Engineer: The target is a bacterial YopX protein domain-containing protein.

Target sequence: MELRKVFACGVSWGDGKPSYFEEFKKHNSAILGSYSRRIEYFRDLQVGDLIAAKEGFKIIAIGEAASVSEEYCTWKDLIDEEKANYYGVSLEDEVDIIEVNRWIELEEPIIYENRGTGLIKKDEVREKCNEVFGRN

Starting minibinder: MEEYREIYKKLSTEELMQLVAEIRQLKAELLAEFFEELAAIRANVPDPGLAEAAEEEVKEEHRKVMKELRDLTNIALEINAEQQQ

The two are predicted to dock like this:
Amino acid sequence: MELRKVFACGVSWGDGKPSYFEEFKKHNSAILGSYSRRIEYFRDLQVGDLIAAKEGFKIIAIGEAASVSEEYCTWKDLIDEEKANYYGVSLEDEVDIIEVNRWIELEEPIIYENRGTGLIKKDEVREKCNEVFGRN
Amino acid sequence: MEEYREIYKKLSTEELMQLVAEIRQLKAELLAEFFEELAAIRANVPDPGLAEAAEEEVKEEHRKVMKELRDLTNIALEINAEQQQ
């Protein structure tokens, strides 16, 4: 069985800032700042690749990319000013968006101790992520 | 957007997911056209200030269209999820 590529997508705008994973769910999307150092990996994702919502070292949900990355979106397309203040983002901050049809939230998070956003290289973690979506 | 919701409520899961697929195909085509349009501006507008202004106009229109299409697919996905309950 060939493992699908998995991209770990952070769910906050910075350390200590509130999670916006609720926006991932509300908008059926993965959302990544357009100036992320890992943005080119995100933009290279294809339909069928997996995206792991990552809170700190914990993968909390898995989605399957249903679109390629939409560039030149902003937070104002997704949230109002009250939410922007809460998440610590500017409405004018640019984001890329990849659609998913749904997020499979994990009852037990998958631990992935690599820092930050990016492609998951550890085969054990990729395998666990692939098993979650395939078992739905 | 409320009128689309009422229309989508009348559709089956199969019809909703077909609509989502069609909208996503349209978005993929528009994305390709968008990048071609930006490339054309960069190639044909030598003044950096004018090129940048033209690019910003194209980006803003693209953003609005993509948001509208994304909102439509989100409504369809929401309705489909409700039907599965």

Analyst: All structures and binding effects here are computed predictions, not measurements.

Engineer: How does the K59L, K67E variant rank against the starting design?

Analyst: Far below it in predicted binding. On binder helix 3, Lys59 originally rests against target Tyr72, and Lys67 against target Asp77. The variant has no reliable pose, so its contacts are unknown. A glutamate could repel that aspartate, but the mutations aren't separated. The starting design remains the current lead.

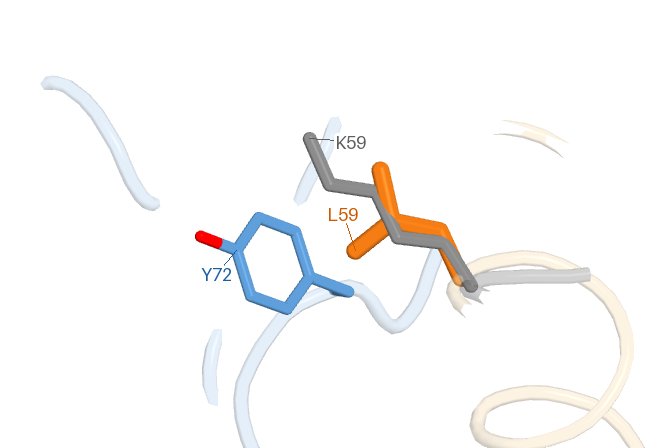
K59L laid onto the earlier pose, with the old side chain gray, the new one orange and target Tyr72 blue. Throughout, dashed lines are the polar contacts of just the one model drawn; some don't hold up in repeat predictions, and the text doesn't count them.

Engineer: Does K27N improve binding, or is it a liability?

Analyst: It's a predicted liability. Lys27, on binder helix 2, forms salt bridges with target Glu70 and Glu99, whereas the shorter, neutral asparagine only grazes Glu99. Elsewhere, binder Met66 gains packing against target Glu70, and binder Phe35 loses it against target Glu71. The lost charge pairing is the likely cost.

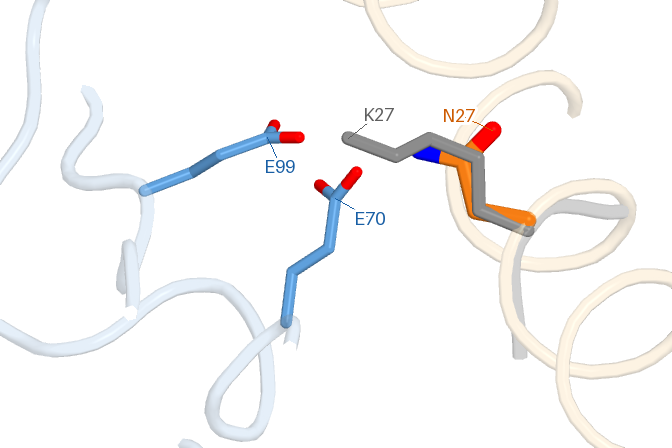
K27N with target Glu70 and Glu99.

Engineer: Should I prioritize K27R?

Analyst: No, predicted binding falls. Arginine keeps the salt bridges to target Glu70 and Glu99 and adds packing against the latter, while binder Arg63 loses contact with target Cys73. That doesn't clearly explain the drop, but positive charge alone seems insufficient. Lysine's smaller tip may fit better.

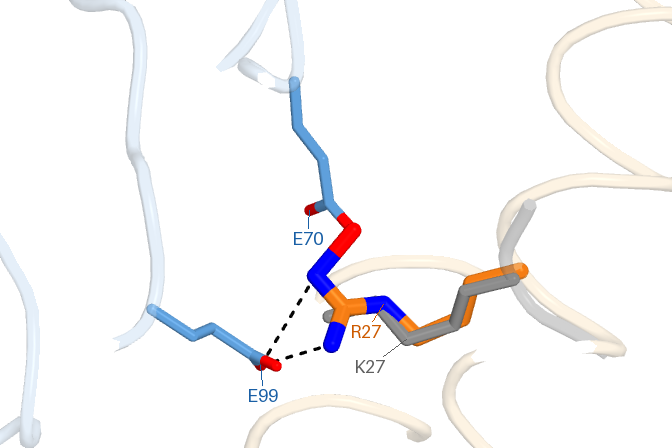
K27R with target Glu70 and Glu99.

Engineer: Say what R24M with R63M does to the interaction.

Analyst: It's predicted to loosen it greatly. Binder Arg24, on helix 2, ordinarily packs against target Ala66, pairs with Glu99 and hydrogen-bonds to Asn101. Binder Arg63, on helix 3, lies against target Cys73 and Thr74 and pairs with Asp77. The variant can't be placed with confidence. Methionine is long but uncharged, so lost salt bridges at either position may be responsible.

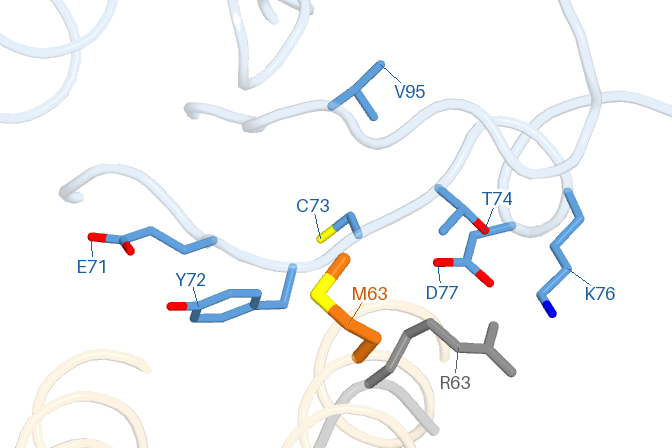
R63M laid onto the earlier pose, with target residues including Cys73, Thr74, Lys76 and Asp77.

Engineer: Does binding rise after F35Y and N80Y?

Analyst: Yes, predicted binding rises, and this variant becomes the current lead. On binder helix 2, Phe35 packs against target Glu71, while tyrosine, with its added hydroxyl, makes a hydrogen bond to it. Binder position 80, on helix 3, has no stable target contact before or after. The new bond is a plausible explanation, though neither mutation is tested alone.

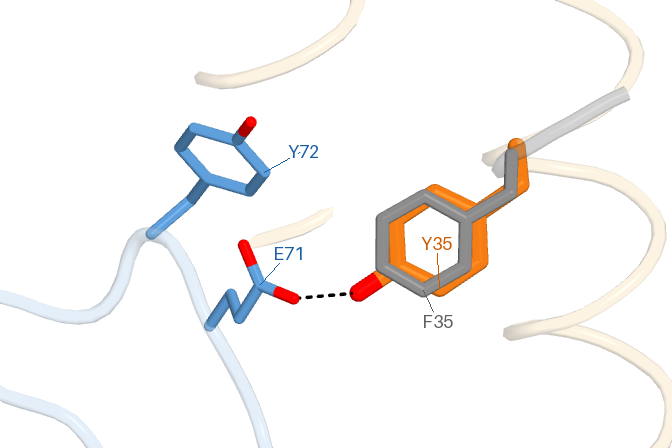
F35Y with target Glu71 and Tyr72.

Engineer: Do R63Q and N74S reduce affinity?

Analyst: Yes, predicted affinity drops sharply. Binder Gln63 gives up the salt bridge to target Asp77, instead packing against target Tyr72 and bonding to its backbone. Farther along helix 3, binder Asn74 hydrogen-bonds to target Asn28 and the His27 backbone, but the shorter serine scarcely reaches that area. Either loss could matter.

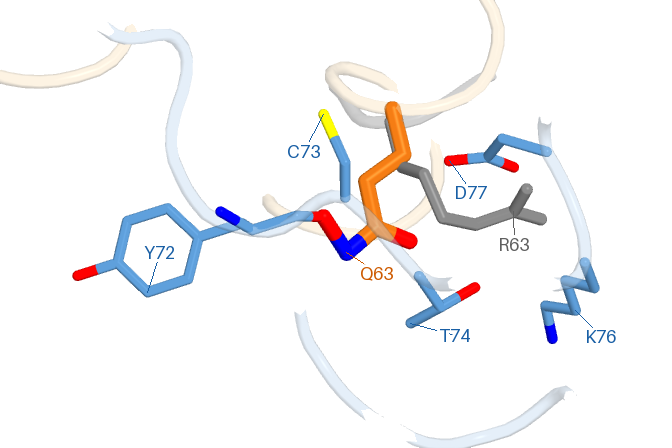
R63Q with target Tyr72, Cys73, Thr74, Lys76 and Asp77.

Engineer: Where does L77F rank against the current lead?

Analyst: Far below it in modelled binding. Leu77, on binder helix 3, nestles against target loop residues Asn28 and Asn101, and phenylalanine retains only Asn28. Binder Arg24 gains packing against target Glu99, and binder Asn74 rearranges its bond to target His27. The rigid ring probably fits this spot less well than leucine's branched side chain.

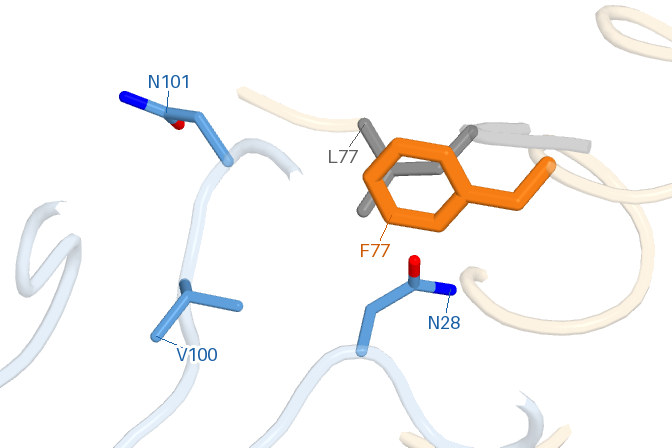
L77F with target Asn28, Val100 and Asn101.

Engineer: Is R63Q with K67H an improvement or a liability?

Analyst: A large predicted liability. Binder Gln63 again trades target Asp77 for Tyr72. Binder His67 keeps the lysine's packing against target Asp77 and adds a hydrogen bond to its backbone. Both variants containing R63Q fare badly, which suggests that neutral hydrogen bonds replace this salt bridge poorly, although each carries another mutation.

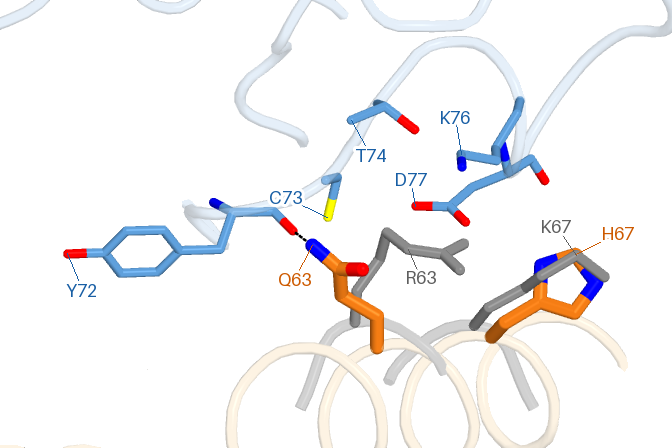
R63Q and K67H with target residues including Tyr72, Lys76 and Asp77.

Engineer: Should I prioritize a variant with L38Y, K67N and N74R?

Analyst: No, binding is expected to fall steeply. Binder Leu38, on helix 2, has no steady partner in the current lead, and tyrosine only brushes target Tyr72. Binder Asn67 adds a hydrogen bond to target Asp77, while binder Arg63 stops packing there. Binder Arg74 loses the asparagine's bonds to target His27 and Asn28, perhaps because it is too long. The blame can't be assigned to one mutation.

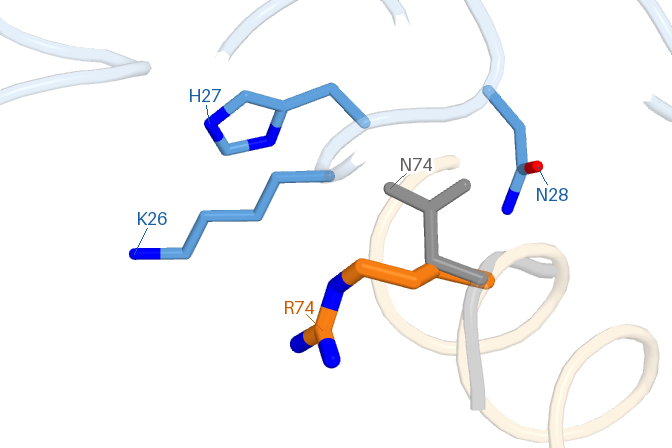
N74R with target Lys26, His27 and Asn28.

Engineer: What does E78N do to the interaction?

Analyst: It tightens it in the predictions, so E78N joins F35Y and N80Y in the current lead. Glu78, on binder helix 3, makes no lasting target contact, whereas asparagine hydrogen-bonds to target Asn28. This mutation stands alone and earns the credit. A short amide that can both donate and accept hydrogen bonds probably suits the amide facing it.

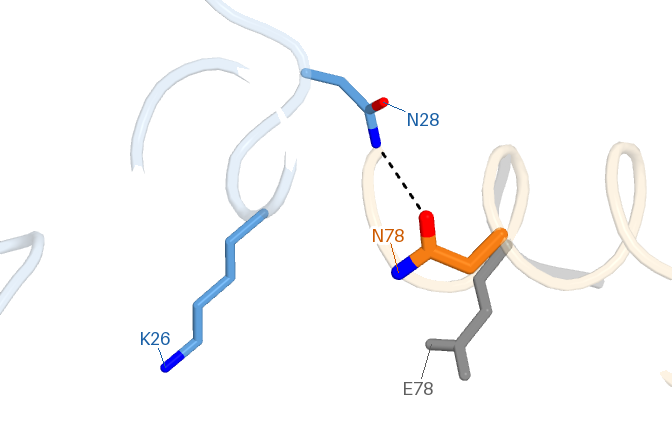
E78N with target Lys26 and Asn28.

Engineer: Determine whether binding rises after R24Y, L38R and K67H.

Analyst: No, predicted binding falls a long way, and no dependable pose emerges. Tyrosine can't reproduce the salt bridge from binder Arg24 to target Glu99, which is one possible cause. But the variant also replaces binder Leu38, which skims target Tyr72, and binder Lys67, which rests against target Asp77.

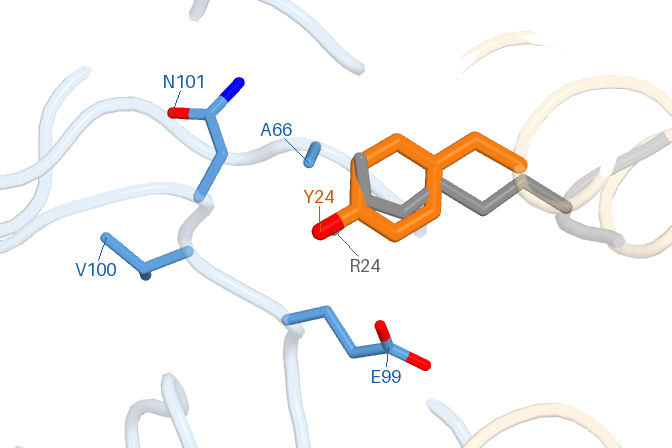
R24Y with target Ala66, Glu99, Val100 and Asn101.

Engineer: Does N74K with N78S reduce affinity?

Analyst: Yes, it reduces predicted affinity. Binder Lys74 still hydrogen-bonds to target His27, but lacks the asparagine's bonds to that residue's backbone and to target Asn28. Binder Ser78 also lets go of Asn28. Losing the hydrogen bonding around this target residue probably explains the decline.

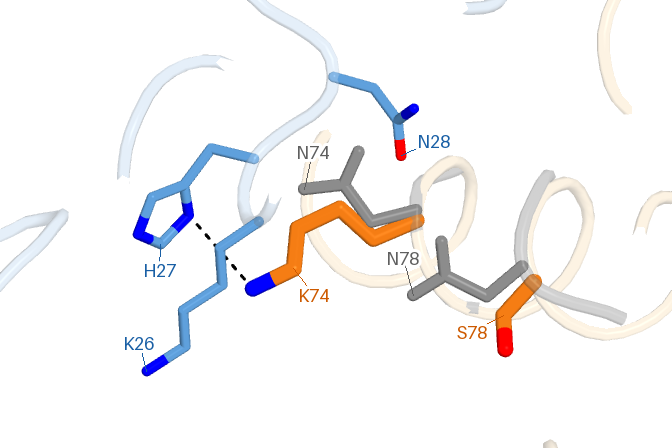
N74K and N78S with target Lys26, His27 and Asn28.

Engineer: How should I rank F34I, R42K and K67E together?

Analyst: Far below the current lead in predicted binding. On binder helix 2, Phe34 packs against target Tyr72 and Arg42 grazes it, but neither replacement holds a contact. Binder Tyr35 and Leu38 take up packing there, while Tyr35 loses its bond to target Glu71. Binder Glu67 puts negative charge beside target Asp77. Repulsion and the loss of the phenylalanine ring may both contribute.

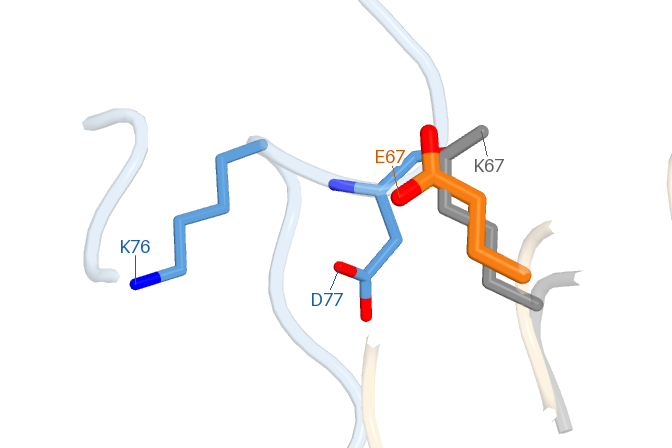
K67E with target Lys76 and Asp77.

Engineer: Does I75L help binding or hurt it?

Analyst: Neither, it's predicted to be about neutral, and the current lead stays. This position on binder helix 3 has no persistent target contact with either side chain, which fits a tolerated swap. Elsewhere, binder Asn74 shifts its bond from the backbone of target His27 to that of Lys26, and binder Arg24 leaves target Ala66.

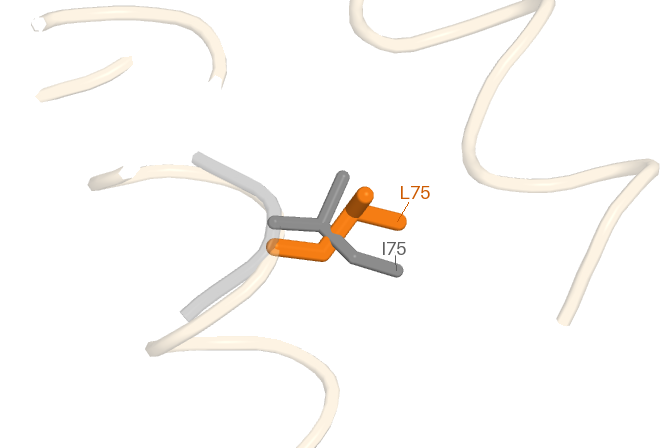
I75L, with no target residue close enough to be drawn.

Engineer: Does K59D with R63E deserve priority?

Analyst: No, computed binding is much weaker. The binder adopts a different pose. Its positions 59 and 63 leave target Tyr72 and Asp77, respectively, and the new acids pair with target Arg38, with Asp59 also reaching target Lys121. The charge reversals plausibly disfavor the original acidic site, and new salt bridges elsewhere need not mean a better design.

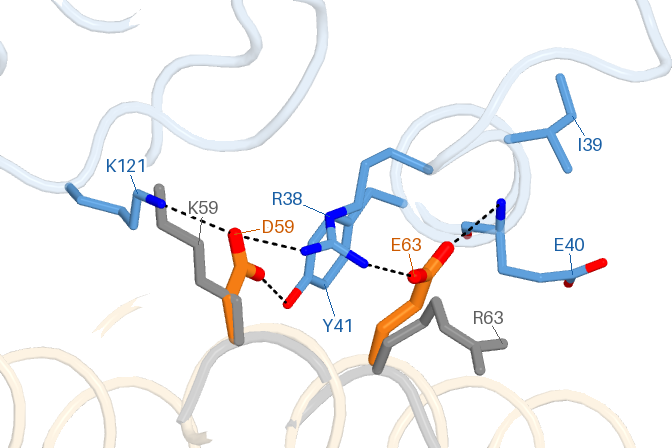
R63E and K59D, with the old binder laid onto the new pose beside target residues including Arg38, Glu40, Tyr41 and Lys121.

Engineer: Tell me what R70A with N74D does to the interaction.

Analyst: It's expected to loosen it severely. In the current lead, Arg70 on helix 3 pairs with target Glu70 and packs against target Ile97, and alanine has neither the charge nor the reach for that. Aspartate at binder position 74 lacks the amide that can donate a hydrogen bond to the target His27 backbone. These explanations are tentative, since the variant has no trustworthy pose.

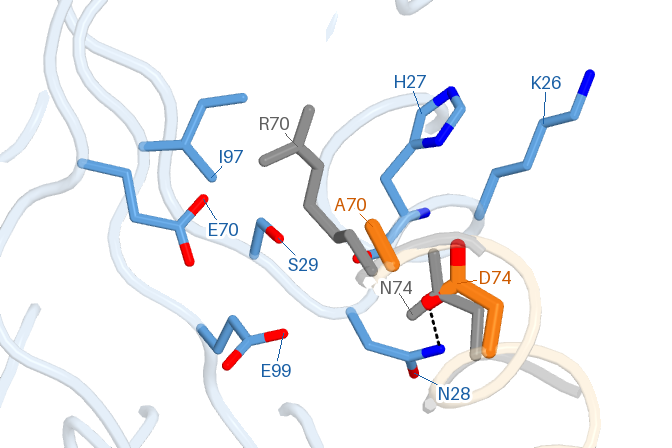
N74D and R70A with target residues including His27, Asn28, Glu70 and Ile97.

Engineer: Does binding rise with Y35K, P48A and E56K?

Analyst: No, predicted binding stays roughly flat, and none is carried forward. Binder Lys35 only brushes target Glu71, losing the tyrosine's hydrogen bond. Binder positions 48 and 56, on helix 3, have no steady target contact either way. That bond may therefore be dispensable, unless the other changes compensate, which cautions against crediting F35Y for the earlier gain.

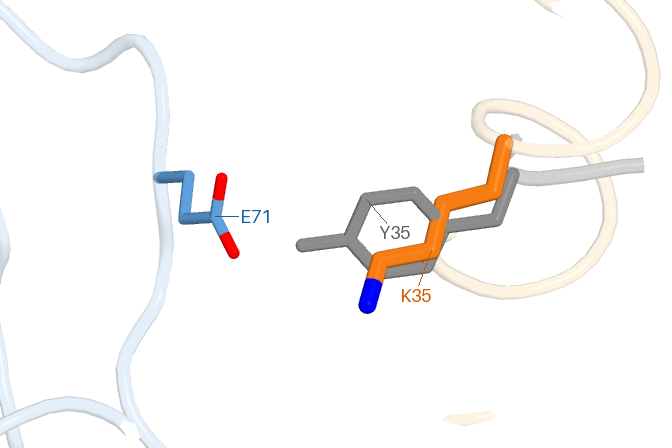
Y35K with target Glu71.

Engineer: Does L77N reduce affinity?

Analyst: Yes, modelled affinity is far lower. Binder Asn77 packs against target Asn101 and hydrogen-bonds to it, but loses leucine's contact with target Asn28. Binder Thr73 gains a bond to target Glu99, and binder Asn74 shifts from the target His27 backbone to that of Lys26. Taken with L77F, this suggests the position needs a nonpolar shape that spans target Asn28 and Asn101.

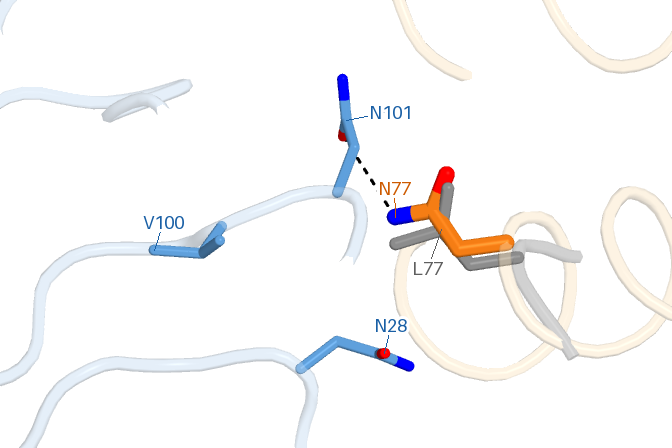
L77N with target Asn28, Val100 and Asn101.

Engineer: How does the L31D, T73V, A81N variant rank against the current lead?

Analyst: Above it in predicted binding, so all three are kept. On binder helix 3, Ala81 has no stable partner, whereas asparagine hydrogen-bonds to the target Asn101 backbone. Binder Val73 only grazes target Glu99, as threonine does. On helix 2, binder Asp31 loses leucine's faint contact with target Val68 and Ser69. Binder Met66 also gains packing against target Glu70, while binder Arg24 leaves target Ala66. The new bond may help, but its contribution isn't isolated.

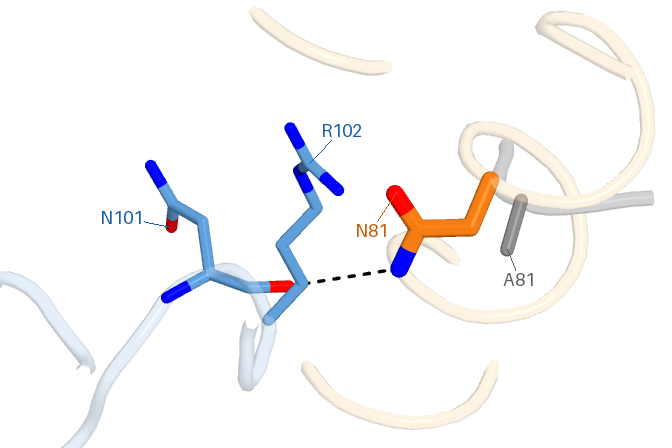
A81N with target Asn101 and Arg102.

Engineer: Which design is best overall?

Analyst: The one carrying L31D, F35Y, T73V, E78N, N80Y and A81N. Its predicted binding is far better than the starting design's, and its interface is modelled with confidence.

Final sequence: MEEYREIYKKLSTEELMQLVAEIRQLKAELDAEFYEELAAIRANVPDPGLAEAAEEEVKEEHRKVMKELRDLVNIALNIYNEQQQ

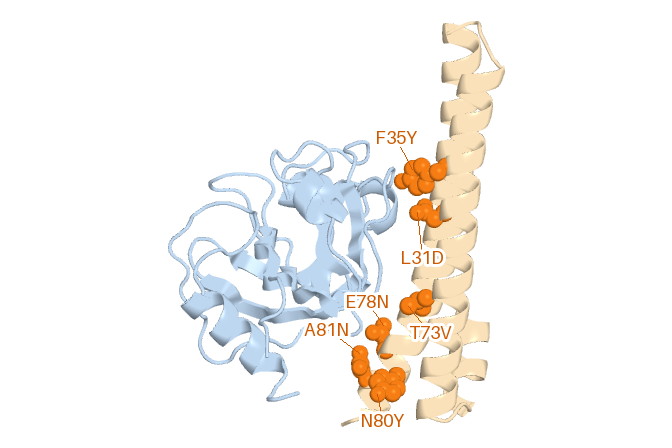
The final complex, with the target pale blue, the binder pale orange and side chains that differ from the start as orange spheres.

Engineer: What does this target want from a binder?

Analyst: The predictions favor positive side chains facing its acidic residues: binder Arg24, Lys27 and Arg70 around target Glu70 and Glu99, and binder Arg63 and Lys67 by target Asp77. Only position 27 is tested alone among these, and there lysine beats even arginine.

They also favor leucine at binder position 77, spanning target Asn28 and Asn101, with asparagines at binder positions 74, 78 and 81 supplying hydrogen bonds around it. Of those asparagines, Asn78 has the clearest support. Binder Phe34 and Lys59 remain against target Tyr72, while binder positions 35 and 75 appear more tolerant.

They disfavor an aromatic ring or a small polar side chain at binder position 77. They also disfavor the combinations that remove the interface arginines, replace binder Asn74, or put acids at binder positions 59, 63 or 67.